Engineer: The target is a ProQ/FinO domain-containing protein from Rhizobium fredii: MPTAKQRKSPTELFQLLSAKWPAAFNAVEPKPLKIGILRDIRAGQHEMSEEELERALRVHTKTGKYLVSIVAGAPRVDLKGNPSGEVSEADAAGAKGILGARMARE

The starting design is an 81-residue minibinder: SNEFATELLKFLSDPDEPVFNFGILYELLQKFRSAVKKLKAAGKNPKKVKRYEKALNAFIDKGGDDELEEFKEAIRELKNQ

Co-folded model of the target and the binder:
């Protein structure tokens, strides 16, 4: 049961991830994240619930800086910052589409 | 149209959604957007269409928990046409 009086914002939750795994989680210079990294975080035994992890990552992966990093062939990073897979052409096209939709409204 | 709404709702509820599958998300959004455009042109359910359009823009712009849940609810309302 979450403590409603102390529910952390997605930004506060992401800061906890960045403090523990700085090689993977950097809001200033984000890197494409390993597919399945949520499972790795859960296996690492931490204070954040699954719901808190999803909230933090959902906001982070929708930022403009993160979407700009989603370029075809770019390496994805694991929790230690080591290469683990690559960004697919489909994901890069999708990220570009989202960014384009945002800019078309401005 | 209802099948795209169902597929989009299933995707938005996927726990791996935060990290990858932008290609699938964008494709589903474009297909559902086309279906909503037809509803709008026909003048059907204007309040539900307006709610959807607002929720979609908020989800694309920010993508937080509140935006996601409102977007899913707006889709559910249109699906039940």
């Amino acid at each position: 049961m979450p403590t409603a009086k102390q529910r952390k914002s997605p930004t506060e939750l992401f800061q906890l991830l960045s403090a523990k795994w700085p090689a993977a989680f950097n809001a200033v210079e984000p890197k494409p994240l390993k597919i399945g990294i949520l499972r790795d975080i859960r296996a690492g035994q931490h204070e954040m619930s699954e719901e808190e992890l999803e909230r933090a990552l959902r906001v982070h992966t929708k930022t403009g800086k993160y979407l700009v990093s989603i370029v075809a062939g770019a390496p994805r990073v694991d929790l230690k910052g080591n290469p683990s897979g690559e960004v697919s052409e489909a994901d890069a096209a999708g990220a570009k589409g989202i960014l384009g939709a945002r800019m078309a409204r401005e | 149209s209802n099948e795209f709404a169902t597929e989009l709702l299933k995707f938005l509820s996927d726990p791996d959604e935060p990290v990858f599958n932008f290609g699938i998300l964008y494709e589903l959004l474009q297909k559902f957007r086309s279906a909503v455009k037809k509803l709008k042109a026909a003048g059907k359910n204007p309040k539900k269409v307006k709610r959807y359009e607002k929720a979609l823009n908020a989800f694309i712009d920010k993508g937080g928990d509140d935006e996601l849940e409102e977007f899913k609810e707006a889709i559910r309302e249109l699906k039940n046409q």

Where do they meet?

Analyst: On a mostly helical site. The target offers a basic stretch at Arg55, Arg58 and Lys62, hydrophobic side chains such as Leu38 and Leu67, and a helix face bearing Gly94, Gly97 and Ile98. All structures and outcomes here are computed predictions, not laboratory measurements. Each variant is compared with its parent, the best design so far.

Engineer: Does predicted binding survive histidine in place of Phe22 intact?

Analyst: Yes, and it improves. In the binder's third helix, phenylalanine lies against target Tyr66, Leu67, Gly94 and several neighbours. Histidine keeps those three, sheds the other packing and hydrogen-bonds to the backbone of target Thr61. The smaller, polar ring may fit more comfortably. This becomes the parent.

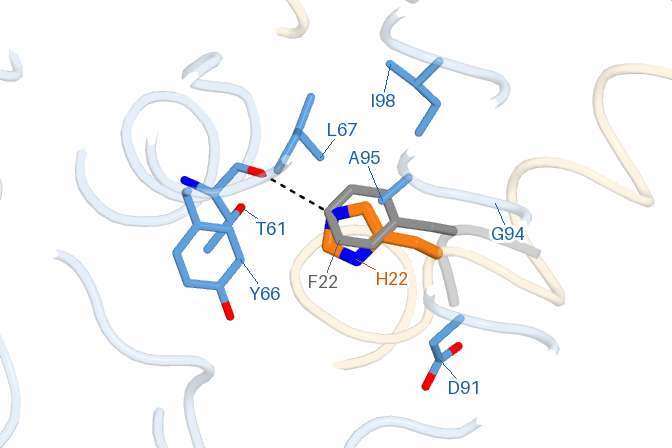
Histidine (orange) in place of Phe22 (gray), with target residues including Thr61, Tyr66 and Leu67 in blue. Dashes in these pictures mark polar contacts in a single prediction; a bond that most other predictions lack is treated as absent in the text.

Engineer: Is phenylalanine in place of Tyr26, with arginine in place of Leu68, an upgrade or a downgrade?

Analyst: A large predicted downgrade. In the parent, Tyr26 rests on target Gly94 and Gly97, while Leu68 grazes target Arg58. The variant cannot be placed reliably, so its contacts are unknown. Repulsion between the arginines is conceivable, but neither substitution is isolated.

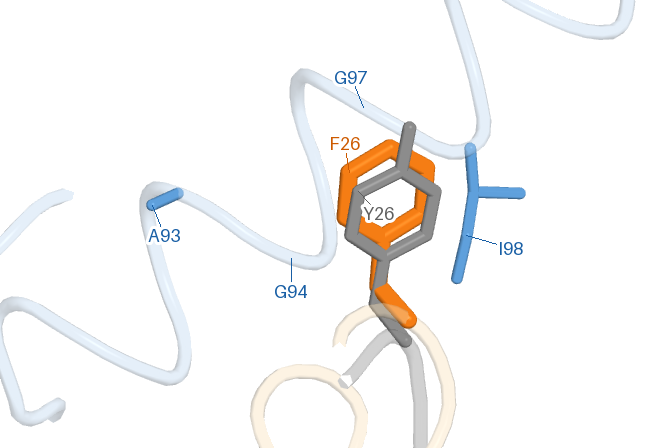
Phenylalanine in place of Tyr26, with target Gly94, Gly97 and Ile98.

Engineer: With aspartate in place of Pro18, does the variant bind more tightly than the parent?

Analyst: Yes, more tightly, as modelled. Proline, in the binder's second helix, only brushes target Lys62. Aspartate forms a salt bridge with target Arg58, and binder Leu68 settles against that arginine too. Negative charge plausibly suits this basic stretch. Asp18 is carried forward with His22.

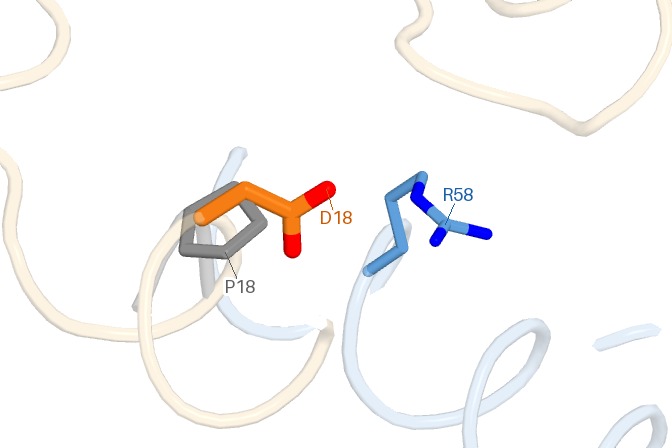
Aspartate in place of Pro18, with target Arg58.

Engineer: Does the variant with isoleucine in place of His22 retain less affinity?

Analyst: No, it is predicted to retain about the same. Isoleucine gives up histidine's hydrogen bonds and leans on target Asp91 and Ile98, while binder Ile60 also reaches Ile98. New packing may offset the losses, so the bond to target Thr61 looks dispensable. The parent keeps His22.

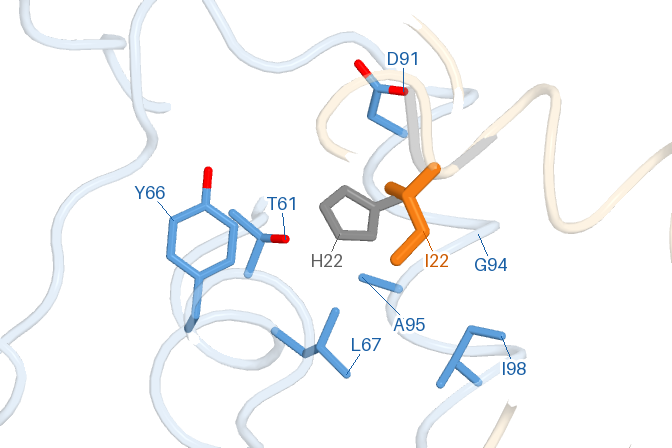
Isoleucine in place of His22, with target Thr61, Asp91 and Ile98.

Engineer: Tell me whether alanine in place of Tyr26 affects binding.

Analyst: It seems to: predicted binding weakens. From the binder's third helix, tyrosine now covers target Gly94, Gly97 and Ile98, whereas alanine reaches only Gly94. Glycines leave a helix surface open for a flat ring, and a methyl group probably covers too little of it.

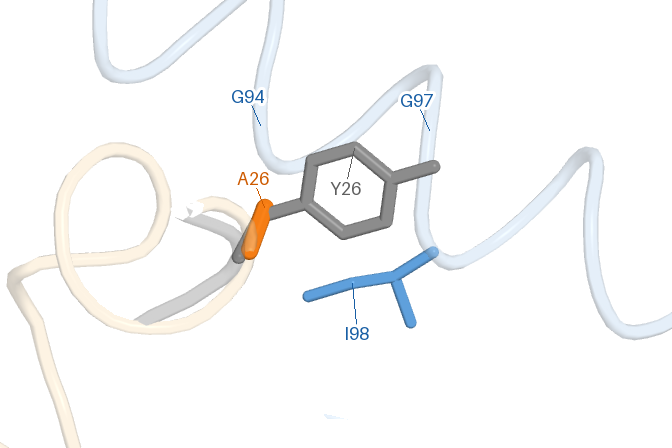
Alanine in place of Tyr26, with target Gly94, Gly97 and Ile98.

Engineer: Does glutamate in place of Tyr26 outperform the parent?

Analyst: No, it underperforms in the prediction. Glutamate spans both target glycines but misses Ile98. Its carboxylate finds no charged partner, which could make it costly to shield from water.

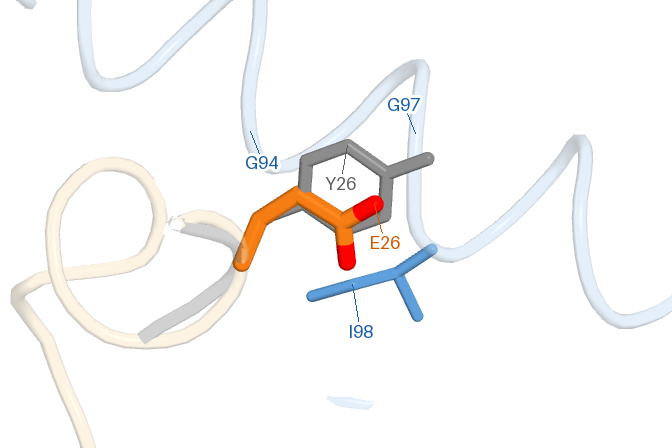
Glutamate in place of Tyr26, with target Gly94, Gly97 and Ile98.

Engineer: Does binding survive leucine in place of Tyr26 intact?

Analyst: No, it is predicted to weaken sharply. Leucine also keeps the target glycines and loses Ile98, suggesting that hydrophobicity alone cannot replace a ring. The contacts don't explain why the drop is so large.

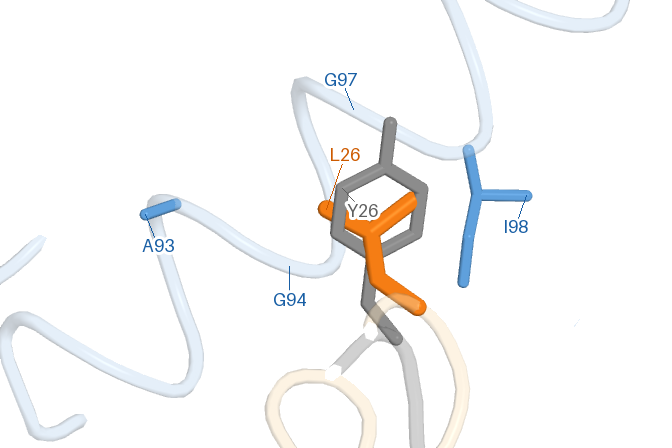
Leucine in place of Tyr26, with target Gly94, Gly97 and Ile98.

Engineer: Is threonine in place of Tyr26 an upgrade or a downgrade?

Analyst: A downgrade in computed binding. Threonine hydrogen-bonds to the backbone of target Gly94 but no longer touches Gly97 or Ile98. The new bond apparently cannot repay the lost coverage.

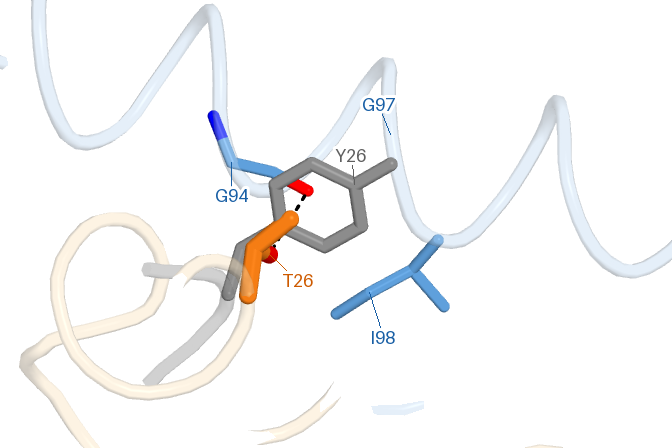
Threonine in place of Tyr26, with target Gly94, Gly97 and Ile98.

Engineer: Does tryptophan in place of Ile60 make the binder hold more tightly?

Analyst: No, less tightly, by prediction. Isoleucine, in the binder's fourth helix, touches target Ala101 and makes a backbone hydrogen bond with Arg102. Tryptophan keeps both and adds packing against target Ile98 and Arg102. These contacts don't account for the loss, though the bulky ring may be awkward to accommodate.

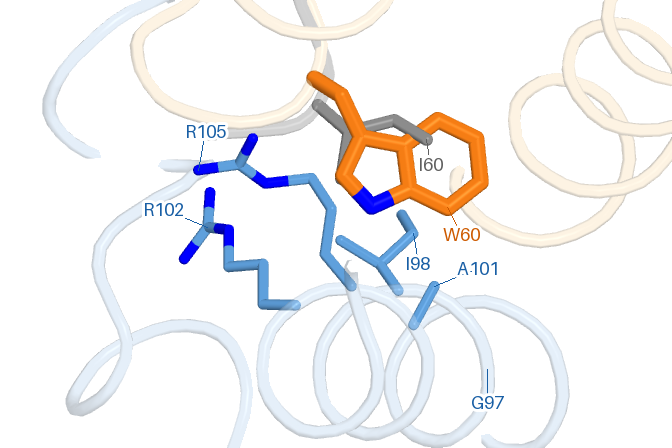
Tryptophan in place of Ile60, with target Ile98, Ala101 and Arg102.

Engineer: With glutamate in place of Asp18 and phenylalanine in place of Tyr26, does the variant retain less affinity?

Analyst: No, it is predicted to hold far more. The longer glutamate lies along target Arg58 and forms salt bridges with both Arg58 and Lys62, where aspartate bridges only Arg58. Phenylalanine preserves the ring's contacts with target Gly94, Gly97 and Ile98. The added bridge is a plausible cause, but the substitutions arrive together, so neither earns sole credit. Both enter the parent.

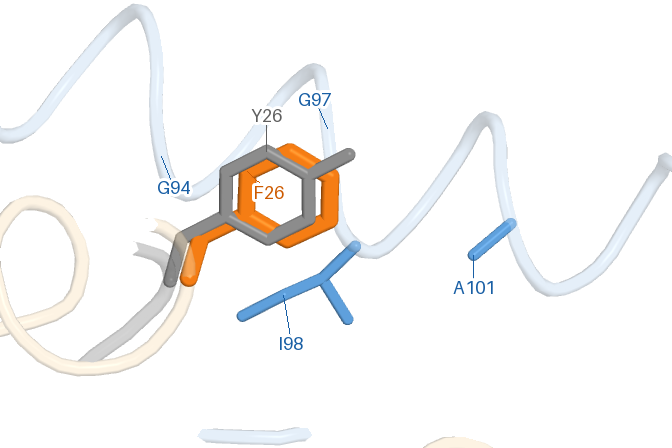
Phenylalanine in place of Tyr26, with target Gly94, Gly97, Ile98 and Ala101.

Engineer: Tell me whether tyrosine in place of Asp61 affects binding.

Analyst: It seems to: modelled binding weakens. Aspartate, in the binder's fourth helix, has a backbone hydrogen bond with target Arg102. Tyrosine trades it for packing against Arg102 and Arg105. Removing a negative charge near those target arginines may also hurt.

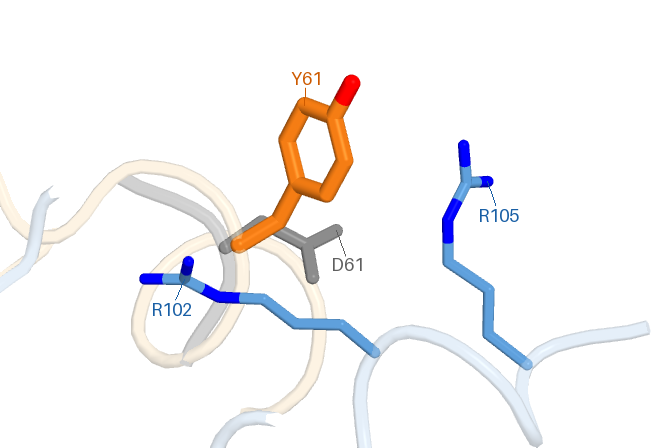
Tyrosine in place of Asp61, with target Arg102 and Arg105.

Engineer: Does phenylalanine in place of His22 outperform this parent?

Analyst: No, it is expected to underperform. Phenylalanine adds contacts with target Ile70 and Ala95 but loses the hydrogen bond to Thr61. Meanwhile binder Phe26 comes off target Ile98, and binder Ile60 off target Ala101. Since nonpolar isoleucine is tolerated here in an earlier parent, the trouble may be bulk that displaces neighbours.

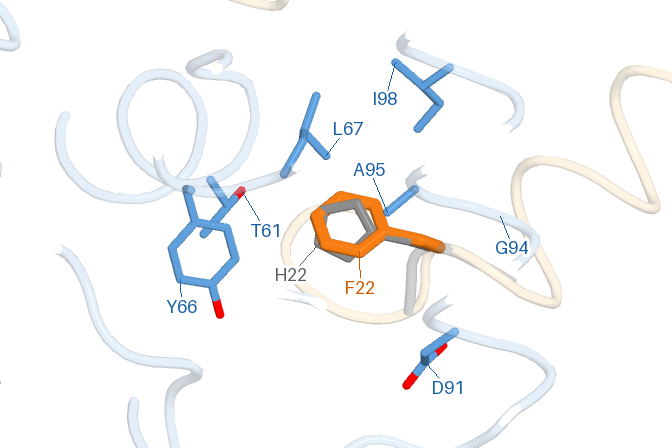
Phenylalanine in place of His22, with target Thr61, Ala95 and Ile98.

Engineer: Does binding survive lysine in place of Leu25 plus tyrosine in place of Asp61?

Analyst: No, predicted binding weakens greatly, and no dependable arrangement of the complex emerges. In the parent, Leu25 skims target Lys62 and Ile98, and Asp61 bonds to target Arg102. Tyr61 alone costs less, so lysine probably adds harm, perhaps by bringing positive charge near target Lys62.

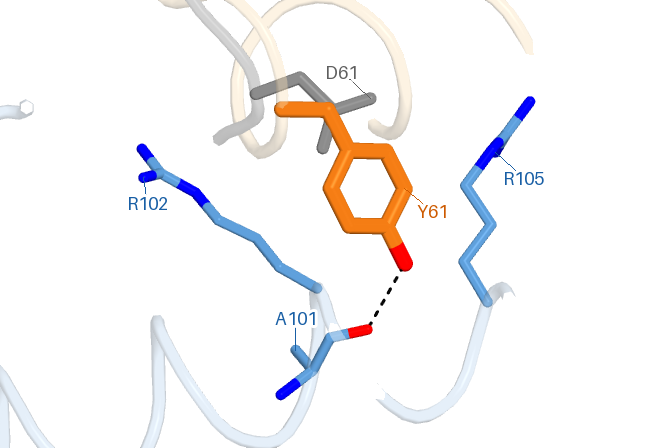
Tyrosine in place of Asp61, with target Ala101, Arg102 and Arg105.

Engineer: Is valine in place of Glu18, with isoleucine in place of Leu68, an upgrade or a downgrade?

Analyst: A steep downgrade, as predicted. Valine forfeits the salt bridges to target Arg58 and Lys62 and scarcely reaches Glu54. Isoleucine sits against target Arg58 as leucine does, while binder Asp65 loses its bridge to target Arg7. Lost charge pairing is the likeliest explanation, though isoleucine may contribute.

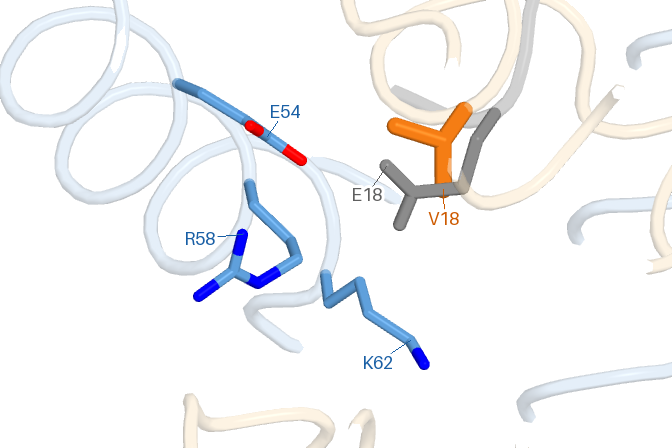
Valine in place of Glu18, with target Glu54, Arg58 and Lys62.

Engineer: With phenylalanine in place of His22 and serine in place of Asp61, is binding tighter than the parent's?

Analyst: No, it is computed to be looser. Phenylalanine again packs more widely without the hydrogen bond to target Thr61, and serine loses the bond to target Arg102, hardly touching it. Phe22 is unfavorable by itself, so serine's share is unclear.

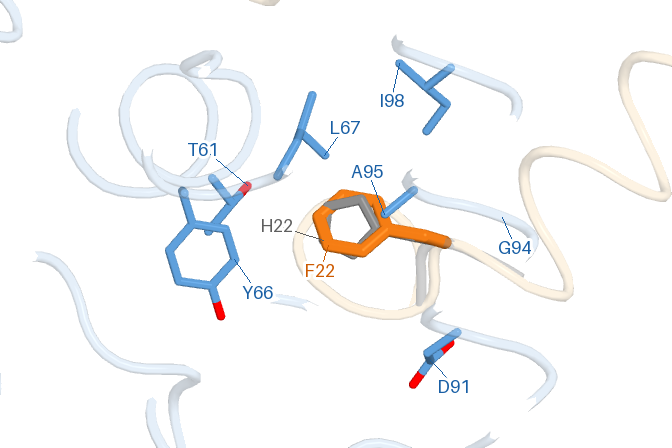
Phenylalanine in place of His22, with target Thr61, Tyr66 and Leu67.

Engineer: Does the variant with valine in place of Phe20 retain less affinity?

Analyst: Yes, it retains less in the prediction. From the binder's second helix, phenylalanine nestles among target Leu33, Ile37, Leu38 and Thr61. Valine meets only target Ile35, and binder Val19 and His22 lose contacts too. It is probably too short to fill this hydrophobic patch.

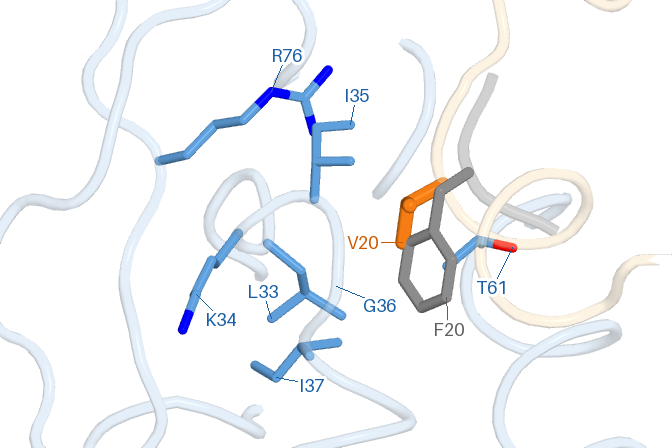
Valine in place of Phe20, with target Leu33, Ile35, Ile37 and Thr61.

Engineer: Does glutamate in place of Phe26 outperform the parent?

Analyst: No, its predicted binding falls short. Glutamate keeps target Gly94 and Gly97 but loses Ile98, while binder Ile60 and Asp61 lose contacts with target Ala101 and Arg102, respectively. Again, this face appears to prefer a ring.

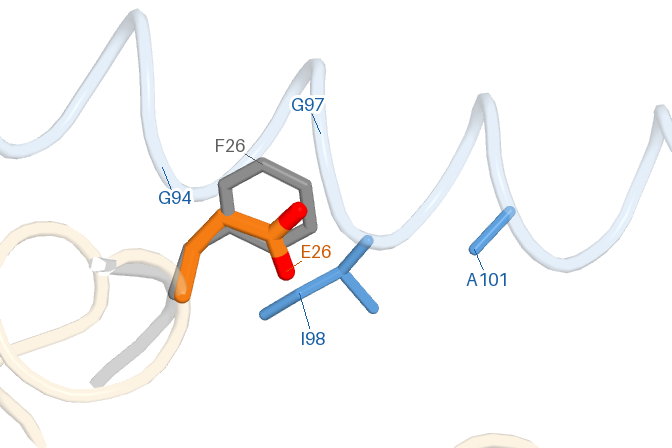
Glutamate in place of Phe26, with target Gly94, Gly97 and Ile98.

Engineer: Which design comes out best overall?

Analyst: The one with Glu18, His22 and Phe26, predicted to bind far better than the start: SNEFATELLKFLSDPDEEVFNHGILFELLQKFRSAVKKLKAAGKNPKKVKRYEKALNAFIDKGGDDELEEFKEAIRELKNQ

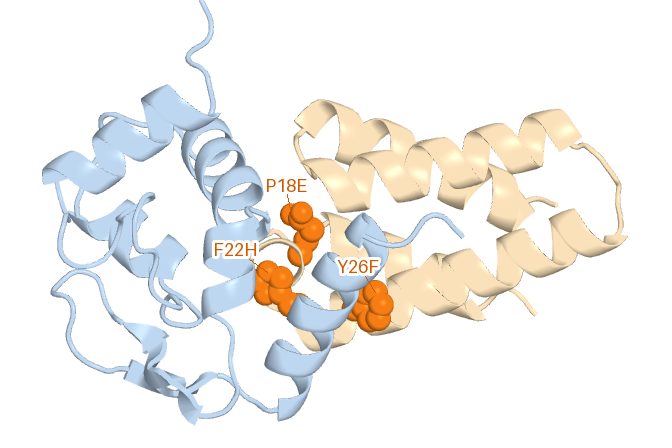
The final complex, with the target pale blue, the binder pale orange and side chains that differ from the start as orange spheres.

Engineer: What does this target want from a binder?

Analyst: The predictions favor acidic side chains facing its basic stretch: binder Glu18 pairs with target Arg58 and Lys62, and binder Asp65 with target Arg7, Arg55 and Arg58. They favor a large hydrophobic residue at binder position 20, a moderately sized one such as histidine or isoleucine at 22, and an aromatic ring at 26 spanning the target glycines and Ile98.

They disfavor shrinking Phe20, removing the ring at 26, and adding bulk through phenylalanine at 22, tryptophan at 60 or tyrosine at 61. Positive charge at binder positions 25 and 68 also looks risky, although that evidence comes only from paired substitutions.